# Nanobody mutations against a Dabb family protein

The target is a Dabb family protein from Coprobacillaceae.

Target sequence: MIKHMVMWNLQEGKTVEDAKMVKSKLEGLKNEIDFLKEIHVYLNYLTSSDRQIVLECLFETEDDLKAYQVHPKHVAVSNFVKSVTNDRVCIDYQM

Starting nanobody (numbered sequentially, not by an antibody scheme): QVQLQESGGGLVQAGGSLRLSCAASGNTSNIALMGWYRQAPGKEREFVAGIASGGKLLYADSVKGRFTISRDNAKNTVYLQMNSLKPEDTAVYYCAVLKQSPEDPYDFTQYWGQGTQVTVSS

This is the structural model for those sequences.
Amino acid sequence: MIKHMVMWNLQEGKTVEDAKMVKSKLEGLKNEIDFLKEIHVYLNYLTSSDRQIVLECLFETEDDLKAYQVHPKHVAVSNFVKSVTNDRVCIDYQM
Amino acid sequence: QVQLQESGGGLVQAGGSLRLSCAASGNTSNIALMGWYRQAPGKEREFVAGIASGGKLLYADSVKGRFTISRDNAKNTVYLQMNSLKPEDTAVYYCAVLKQSPEDPYDFTQYWGQGTQVTVSS
Repeated sequence: MIKHMVMWNLQEGKTVEDAKMVKSKLEGLKNEIDFLKEIHVYLNYLTSSDRQIVLECLFETEDDLKAYQVHPKHVAVSNFVKSVTNDRVCIDYQM
Repeated sequence: QVQLQESGGGLVQAGGSLRLSCAASGNTSNIALMGWYRQAPGKEREFVAGIASGGKLLYADSVKGRFTISRDNAKNTVYLQMNSLKPEDTAVYYCAVLKQSPEDPYDFTQYWGQGTQVTVSS
């Protein structure tokens, strides 16, 4: 099993409504990508945190993660996410 | 940059079959997904099928079970076998390549062929 975790900040001038749209669009991929086992997005209001948005995904294999990254539905959502976020960090690990 | 050459379009009766080919040439480095989109008159271009670099096959729901994508491993060529064609499949079919940026593995650029017309008559 492969865990895919990504964190972002919102761009200057973006609001909590933009973060909610990130959450809605990313979590909606569960219905479109059958090898995406789990997907959750959490929004953070705590001042101690360095990031406001975290994505957590679960895949069976590294090939499934690669296919997710290039899946047209994900690419469209990723373009929206890039338009409202910055400071992306990612960790992928085997369980 | 990458160049895409489609072939195999044409006119076919409903229920018939066609096979599309697309060869990639020029700069073929960092191809992450190779496959097909289509655009019917008055509609947005939509994904049809693709092969990810790891070999995983992706299909739009509207074509699952009727279309089969395959790859010639040696030639940077993909094929789309289209069976049980319906008038609704009438569209310009575009070969498409998604390339991964060498500087940022999460950045992708989409490249398009010129398109080949598929017409399914009732």

All structures and binding outcomes here are computational predictions, and none comes from an assay.

## Phe108 to Asp

Following Phe108 to Asp in CDR3, the complex showed impaired predicted binding. The ring had rested against target Val70, whereas Asp found no stable partner, and binder Asp107 lost its salt bridge to target Lys82. A short, charged side chain was probably a poor match for valine. The starting design remained the reference.

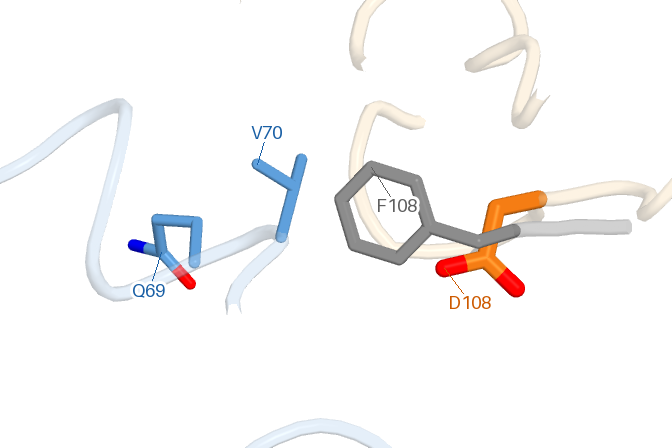
Phe108 to Asp near target Gln69 and Val70, with the old side chain gray, the new one orange and target residues blue. Only one of the repeated predictions is pictured each time, with dashes for its possible hydrogen bonds; a bond that most other predictions lack is treated as absent in the text.

## Ser29 to Asp

With Ser29 to Asp in CDR1, the modelled association was on par with the reference. Neither residue made lasting contact with the target, and Ser stayed.

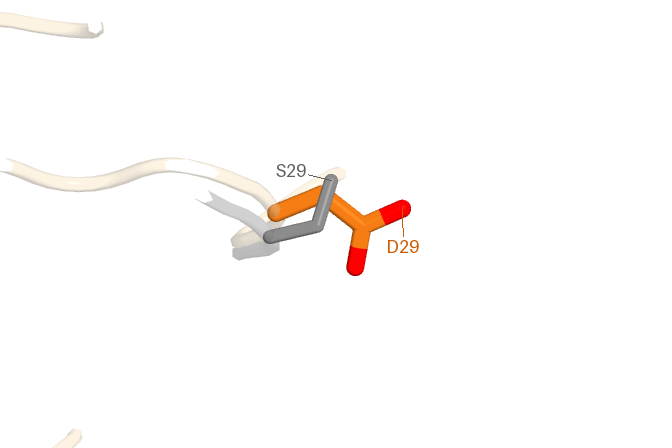
Ser29 to Asp, with no target residue close enough to be drawn.

## Leu33 to Gly

The model estimated that Leu33 to Gly in CDR1 left binding about the same. Leu had lain against target Val70 and Pro72, while Gly only grazed Val70, and binder Phe108 also came off that valine. These losses had surprisingly little effect, but Leu was retained.

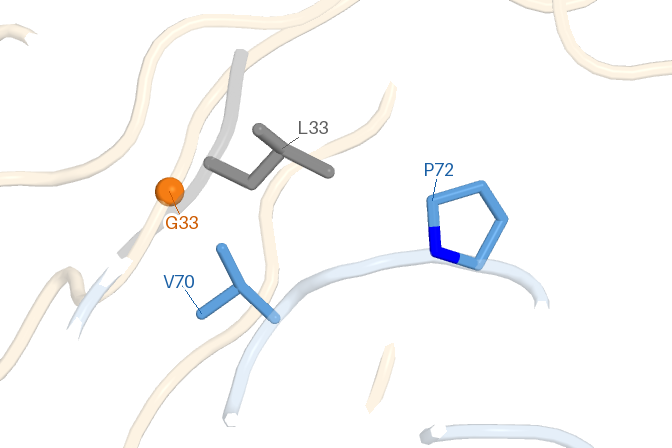
Leu33 to Gly beside target Val70 and Pro72.

## Met34 to Arg and Tyr106 to Thr

Together, Met34 to Arg in CDR1 and Tyr106 to Thr in CDR3 helped predicted binding. Position 34 had no steady target contact either way. Thr106 gave up the tyrosine's contact with target Gln69 but kept the packing against Arg88 and the backbone hydrogen bond to Lys82. Binder Phe108 also reached target Val75. Neither mutation was tested alone, so the credit could not be divided, and both entered the reference.

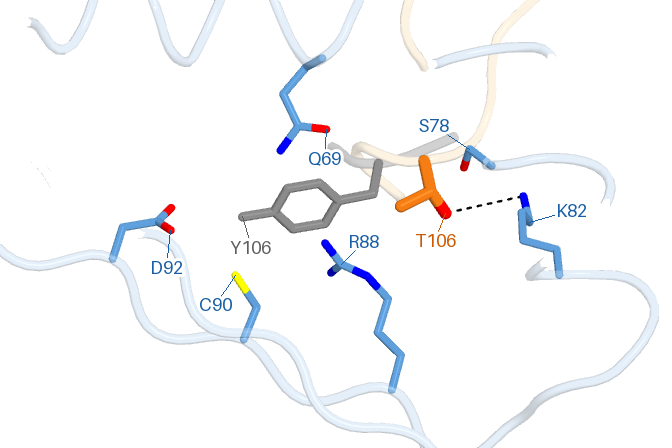
Tyr106 to Thr among target residues including Gln69, Lys82 and Arg88.

## Leu98 to Phe

Introducing Leu98 to Phe in CDR3 gave no real shift in computed binding. Both hydrophobic side chains sat against target Val70, though binder Thr106 lost its packing with target Arg88. The ring offered no evident advantage, so Leu stayed.

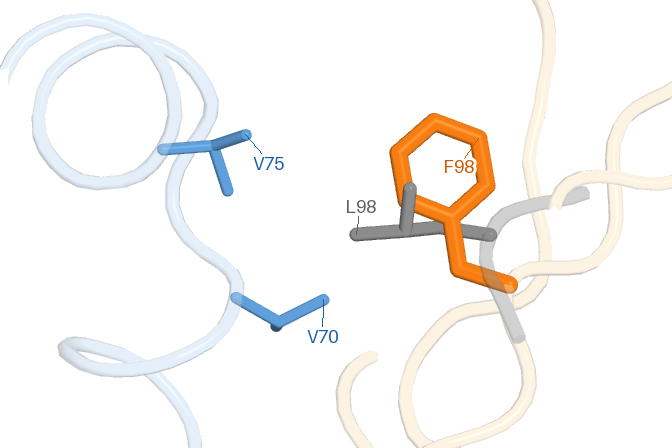
Leu98 to Phe near target Val70 and Val75.

## Asp104 to Thr

With Asp104 to Thr in CDR3, predicted affinity fell. Asp had only brushed target Lys82, Thr made no steady contact, and binder Phe108 slipped off target Val75. Removing a negative charge near a lysine may have cost some attraction. Asp was kept.

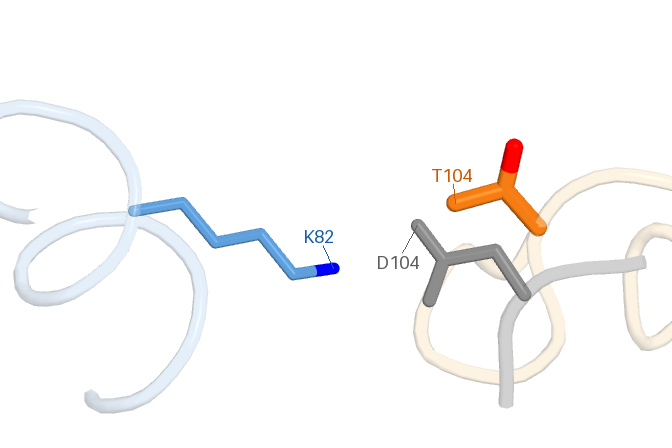
Asp104 to Thr near target Lys82.

## Ala52 to Gln and Leu98 to Val

Following Ala52 to Gln in CDR2 and Leu98 to Val in CDR3, predicted binding was severely impaired. The original residues had touched target Ala67 and Val70, respectively, but this variant could not be placed reliably on the target. Gln may have been too bulky, or Val too short. Both were discarded.

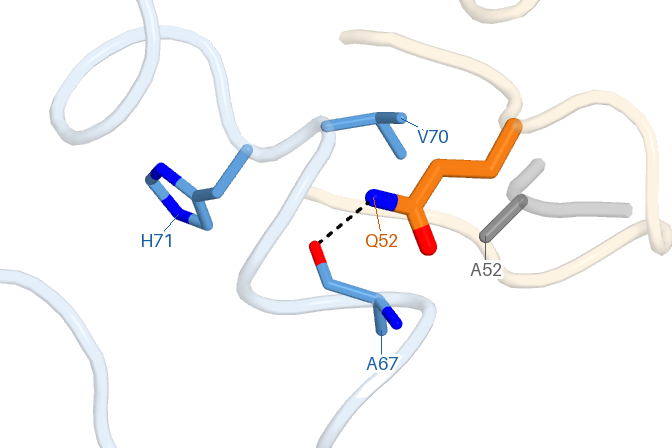
Ala52 to Gln near target Ala67, Val70 and His71.

## Ala32 to Leu

For the binder carrying Ala32 to Leu in CDR1, modelled association was disfavored relative to the reference. Leu met target Val70 as Ala had, but binder Phe108 lost its contact there, which suggested crowding around the valine. Ala stayed.

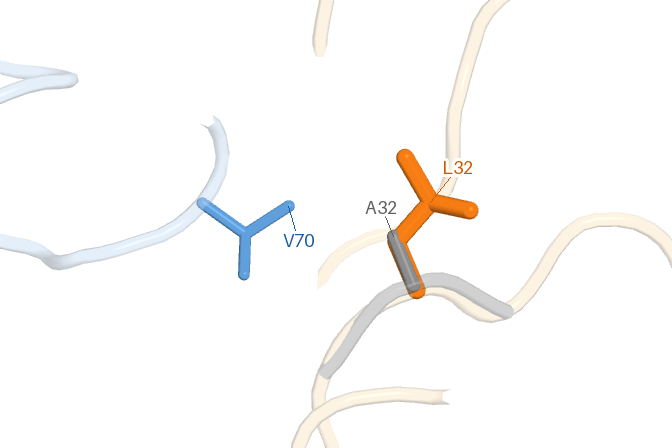
Ala32 to Leu beside target Val70.

## Thr106 to Ser

The model estimated that Thr106 to Ser did not appreciably change binding. Ser preserved the packing against target Arg88 and the backbone hydrogen bond to Lys82, although binder Phe108 left target Val75. The threonine's methyl group seemed dispensable, but the reference kept it.

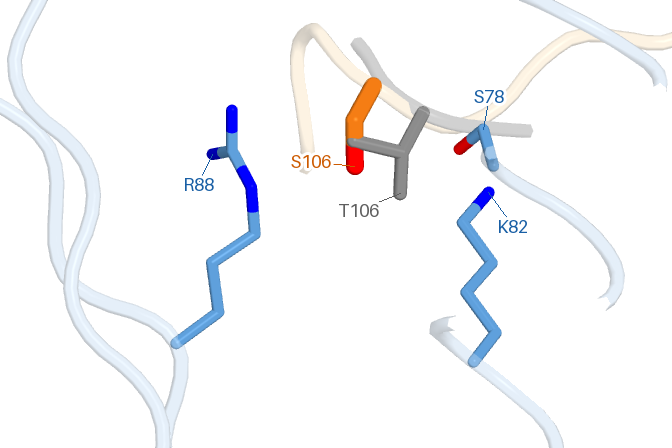
Thr106 to Ser near target Ser78, Lys82 and Arg88.

## Leu98 to Arg

Leu98 to Arg hindered predicted binding and was dropped. Arg still lay against target Val70, and binder Phe108 even gained contact with target Gln69. The likely cost was an unpaired charge in a nonpolar spot where Leu and Phe had done equally well.

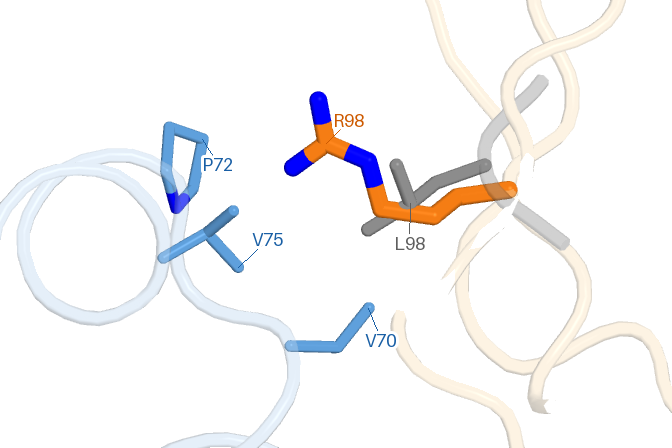
Leu98 to Arg near target Val70, Pro72 and Val75.

## Thr106 to Ser and Phe108 to Arg

Combining Thr106 to Ser with Phe108 to Arg produced essentially no shift in computed binding. Ser106 kept the backbone bond to target Lys82 but lost Arg88. Arg108 stayed against target Val75 and traded Val70 for hydrogen bonds to Ser78 and the Gln69 backbone. Gains and losses may have cancelled, and the reference was unchanged.

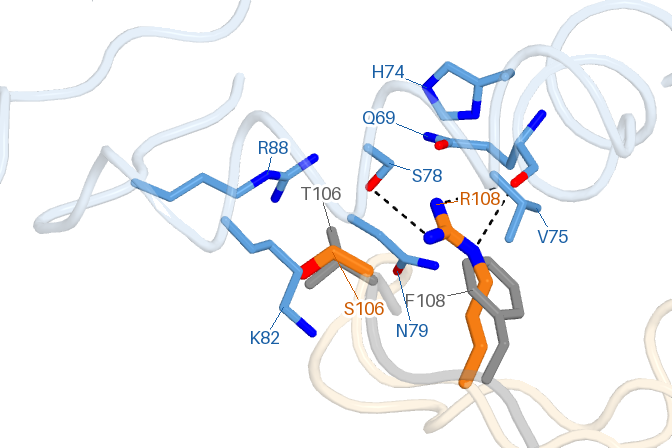
Phe108 to Arg and Thr106 to Ser, with target residues including Gln69, Val75, Ser78, Lys82 and Arg88.

## Phe108 to Tyr

With Phe108 to Tyr, predicted affinity rose. The ring left target Val70 but stayed against Val75, and the residue now hydrogen-bonded to the target's Gln69 backbone. Tyr plausibly suited this spot by pairing an aromatic face with a hydroxyl donor. This variant became the reference.

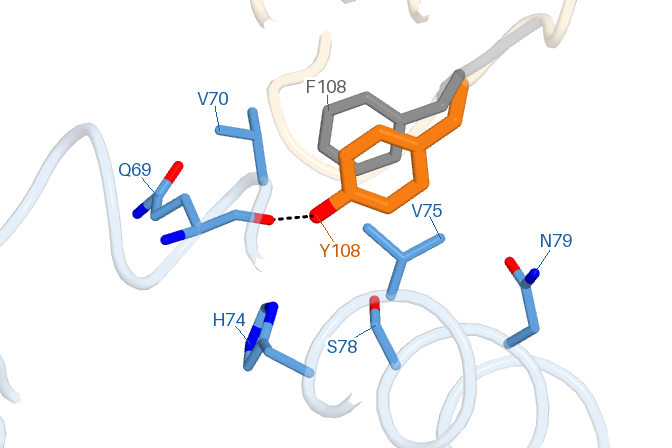
Phe108 to Tyr among target residues including Gln69, Val70 and Val75.

## Ala32 to Met and Tyr108 to Arg

Following Ala32 to Met and Tyr108 to Arg, the complex showed weaker predicted binding. Met touched target Val70 only lightly, where Ala had packed against it. Arg108 kept the tyrosine's Gln69 and Val75 interactions and added a hydrogen bond to target Ser78, while binder Thr106 gained one to target Lys82. The extra bonds apparently did not offset the bulk at 32, the lost ring, or both. Neither mutation was kept.

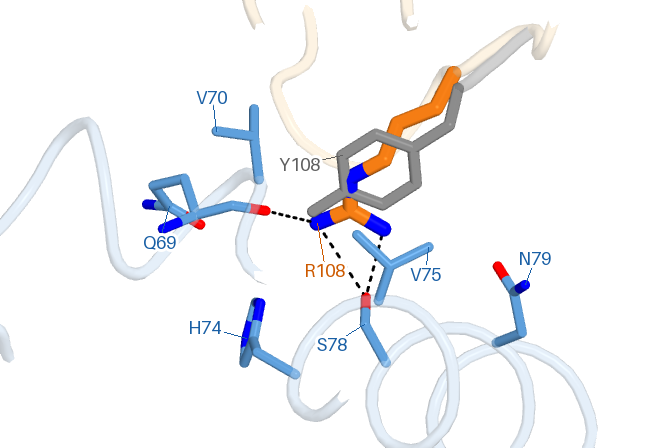
Tyr108 to Arg among target residues including Gln69, Val75 and Ser78.

## Ala32 to Gly

With Ala32 to Gly, modelled association was favored over the reference. Gly scarcely reached target Val70, but binder Gln100 now packed there. Binder Asp104 formed a salt bridge with target Arg88, and binder Tyr108 added a hydrogen bond to target His74, although Thr106 lost its packing against target Lys82 and Arg88. Removing the methyl group seemingly let CDR3 settle differently. Gly joined the reference.

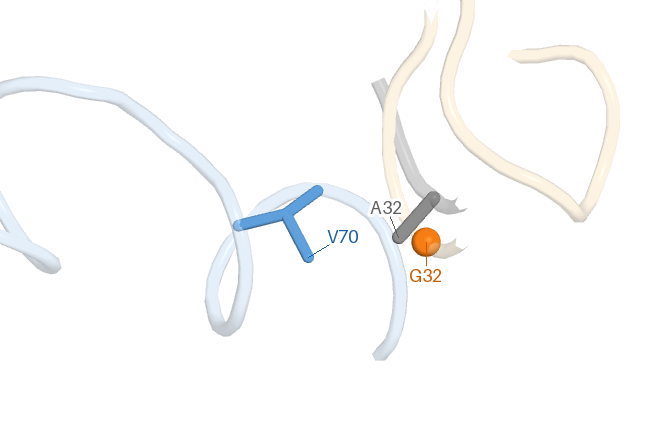
Ala32 to Gly beside target Val70.

## Gly32 to Lys and Tyr108 to Trp

The model estimated that Gly32 to Lys with Tyr108 to Trp greatly diminished binding. Lys pressed against target Val70, while Trp lay against His74, Val75 and Ser78 without either of the tyrosine's hydrogen bonds. Binder Thr106 regained target Arg88, but the binder's Gln100 contact and Asp104 salt bridge vanished. Either mutation could have been responsible, and both were dropped.

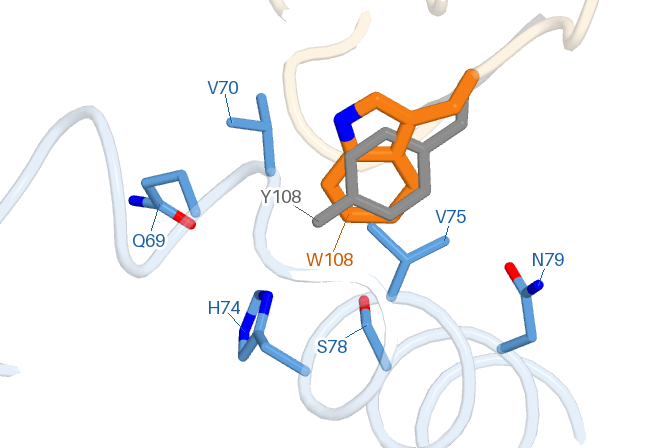
Tyr108 to Trp among target residues including His74, Val75 and Ser78.

## Gly32 to Ile

Gly32 to Ile strongly hindered predicted binding. Ile packed against target Val70 and binder Thr106 returned to target Arg88. However, binder Gln100 left the valine, Asp104 lost its salt bridge, and Tyr108 lost its bond to the target's Gln69 backbone. A side chain at 32 apparently disrupted the CDR3 arrangement, so Gly stayed.

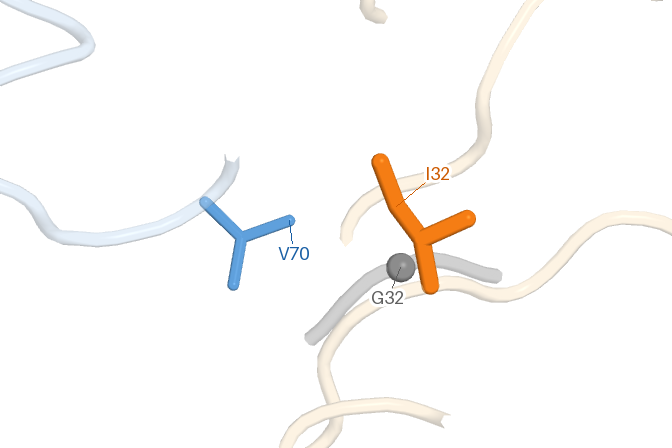
Gly32 to Ile beside target Val70.

## Gly32 to Val

Introducing Gly32 to Val brought a decline in computed binding. Val also sat against target Val70 and cost the same CDR3 interactions as Ile, while binder Thr106 regained target Arg88 and added a hydrogen bond to Lys82. Its smaller size may explain the milder penalty. Gly was retained.

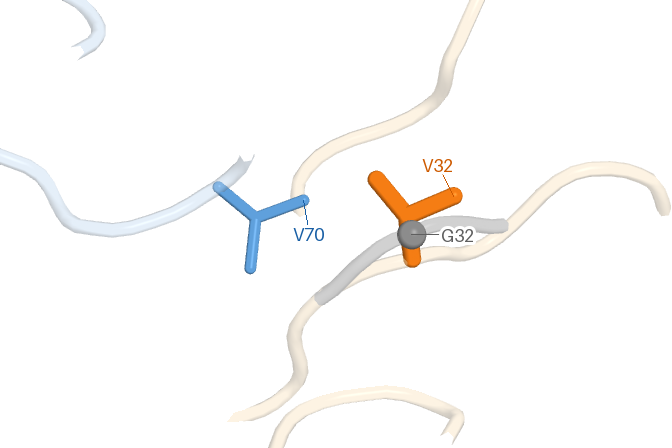
Gly32 to Val beside target Val70.

## The resulting design

The best design carried Ala32 to Gly, Met34 to Arg, Tyr106 to Thr and Phe108 to Tyr. Its predicted binding was far better than the starting nanobody's, with a confidently modelled interface.

Final sequence: QVQLQESGGGLVQAGGSLRLSCAASGNTSNIGLRGWYRQAPGKEREFVAGIASGGKLLYADSVKGRFTISRDNAKNTVYLQMNSLKPEDTAVYYCAVLKQSPEDPTDYTQYWGQGTQVTVSS

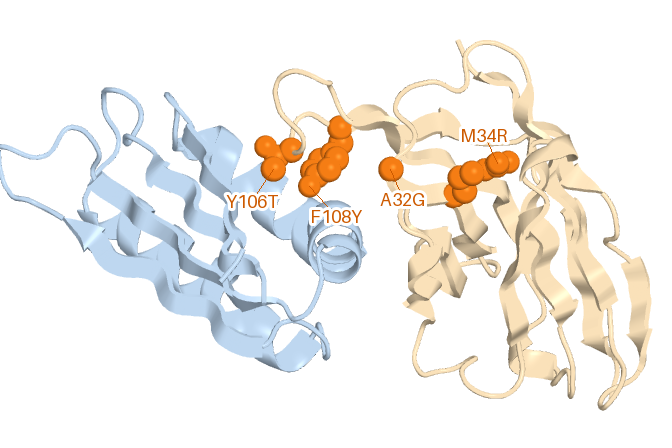
The final complex, with the target pale blue, the binder pale orange and the mutated side chains as orange spheres.

## What the predictions favor against this target

The predictions favored nonpolar contact around target Val70, supplied by binder Leu33, Leu98 and the carbon chain of Gln100. Position 98 accepted Leu or Phe, and Leu33 appeared dispensable in the starting design. Position 32 did best as Gly, apparently leaving room for CDR3.

At binder position 108 they favored Tyr, with its ring against target Val75 and hydrogen bonds to His74 and the Gln69 backbone. Binder Asp104 and Asp107 complemented target Arg88 and Lys82, respectively. Position 106 bonded to Lys82 through the backbone, and Thr or Ser sufficed there.

Binder Phe47 on target Pro72, Ala52 on Ala67, Leu58 on Phe35 and His71, and the Lys56 salt bridge to Asp64 persisted from the start, though none was tested alone.

The changes to avoid, by these predictions, were larger side chains at binder position 32, Arg at 98, Asp at 108, Thr in place of Asp104, and the pairing of Gln52 with Val98.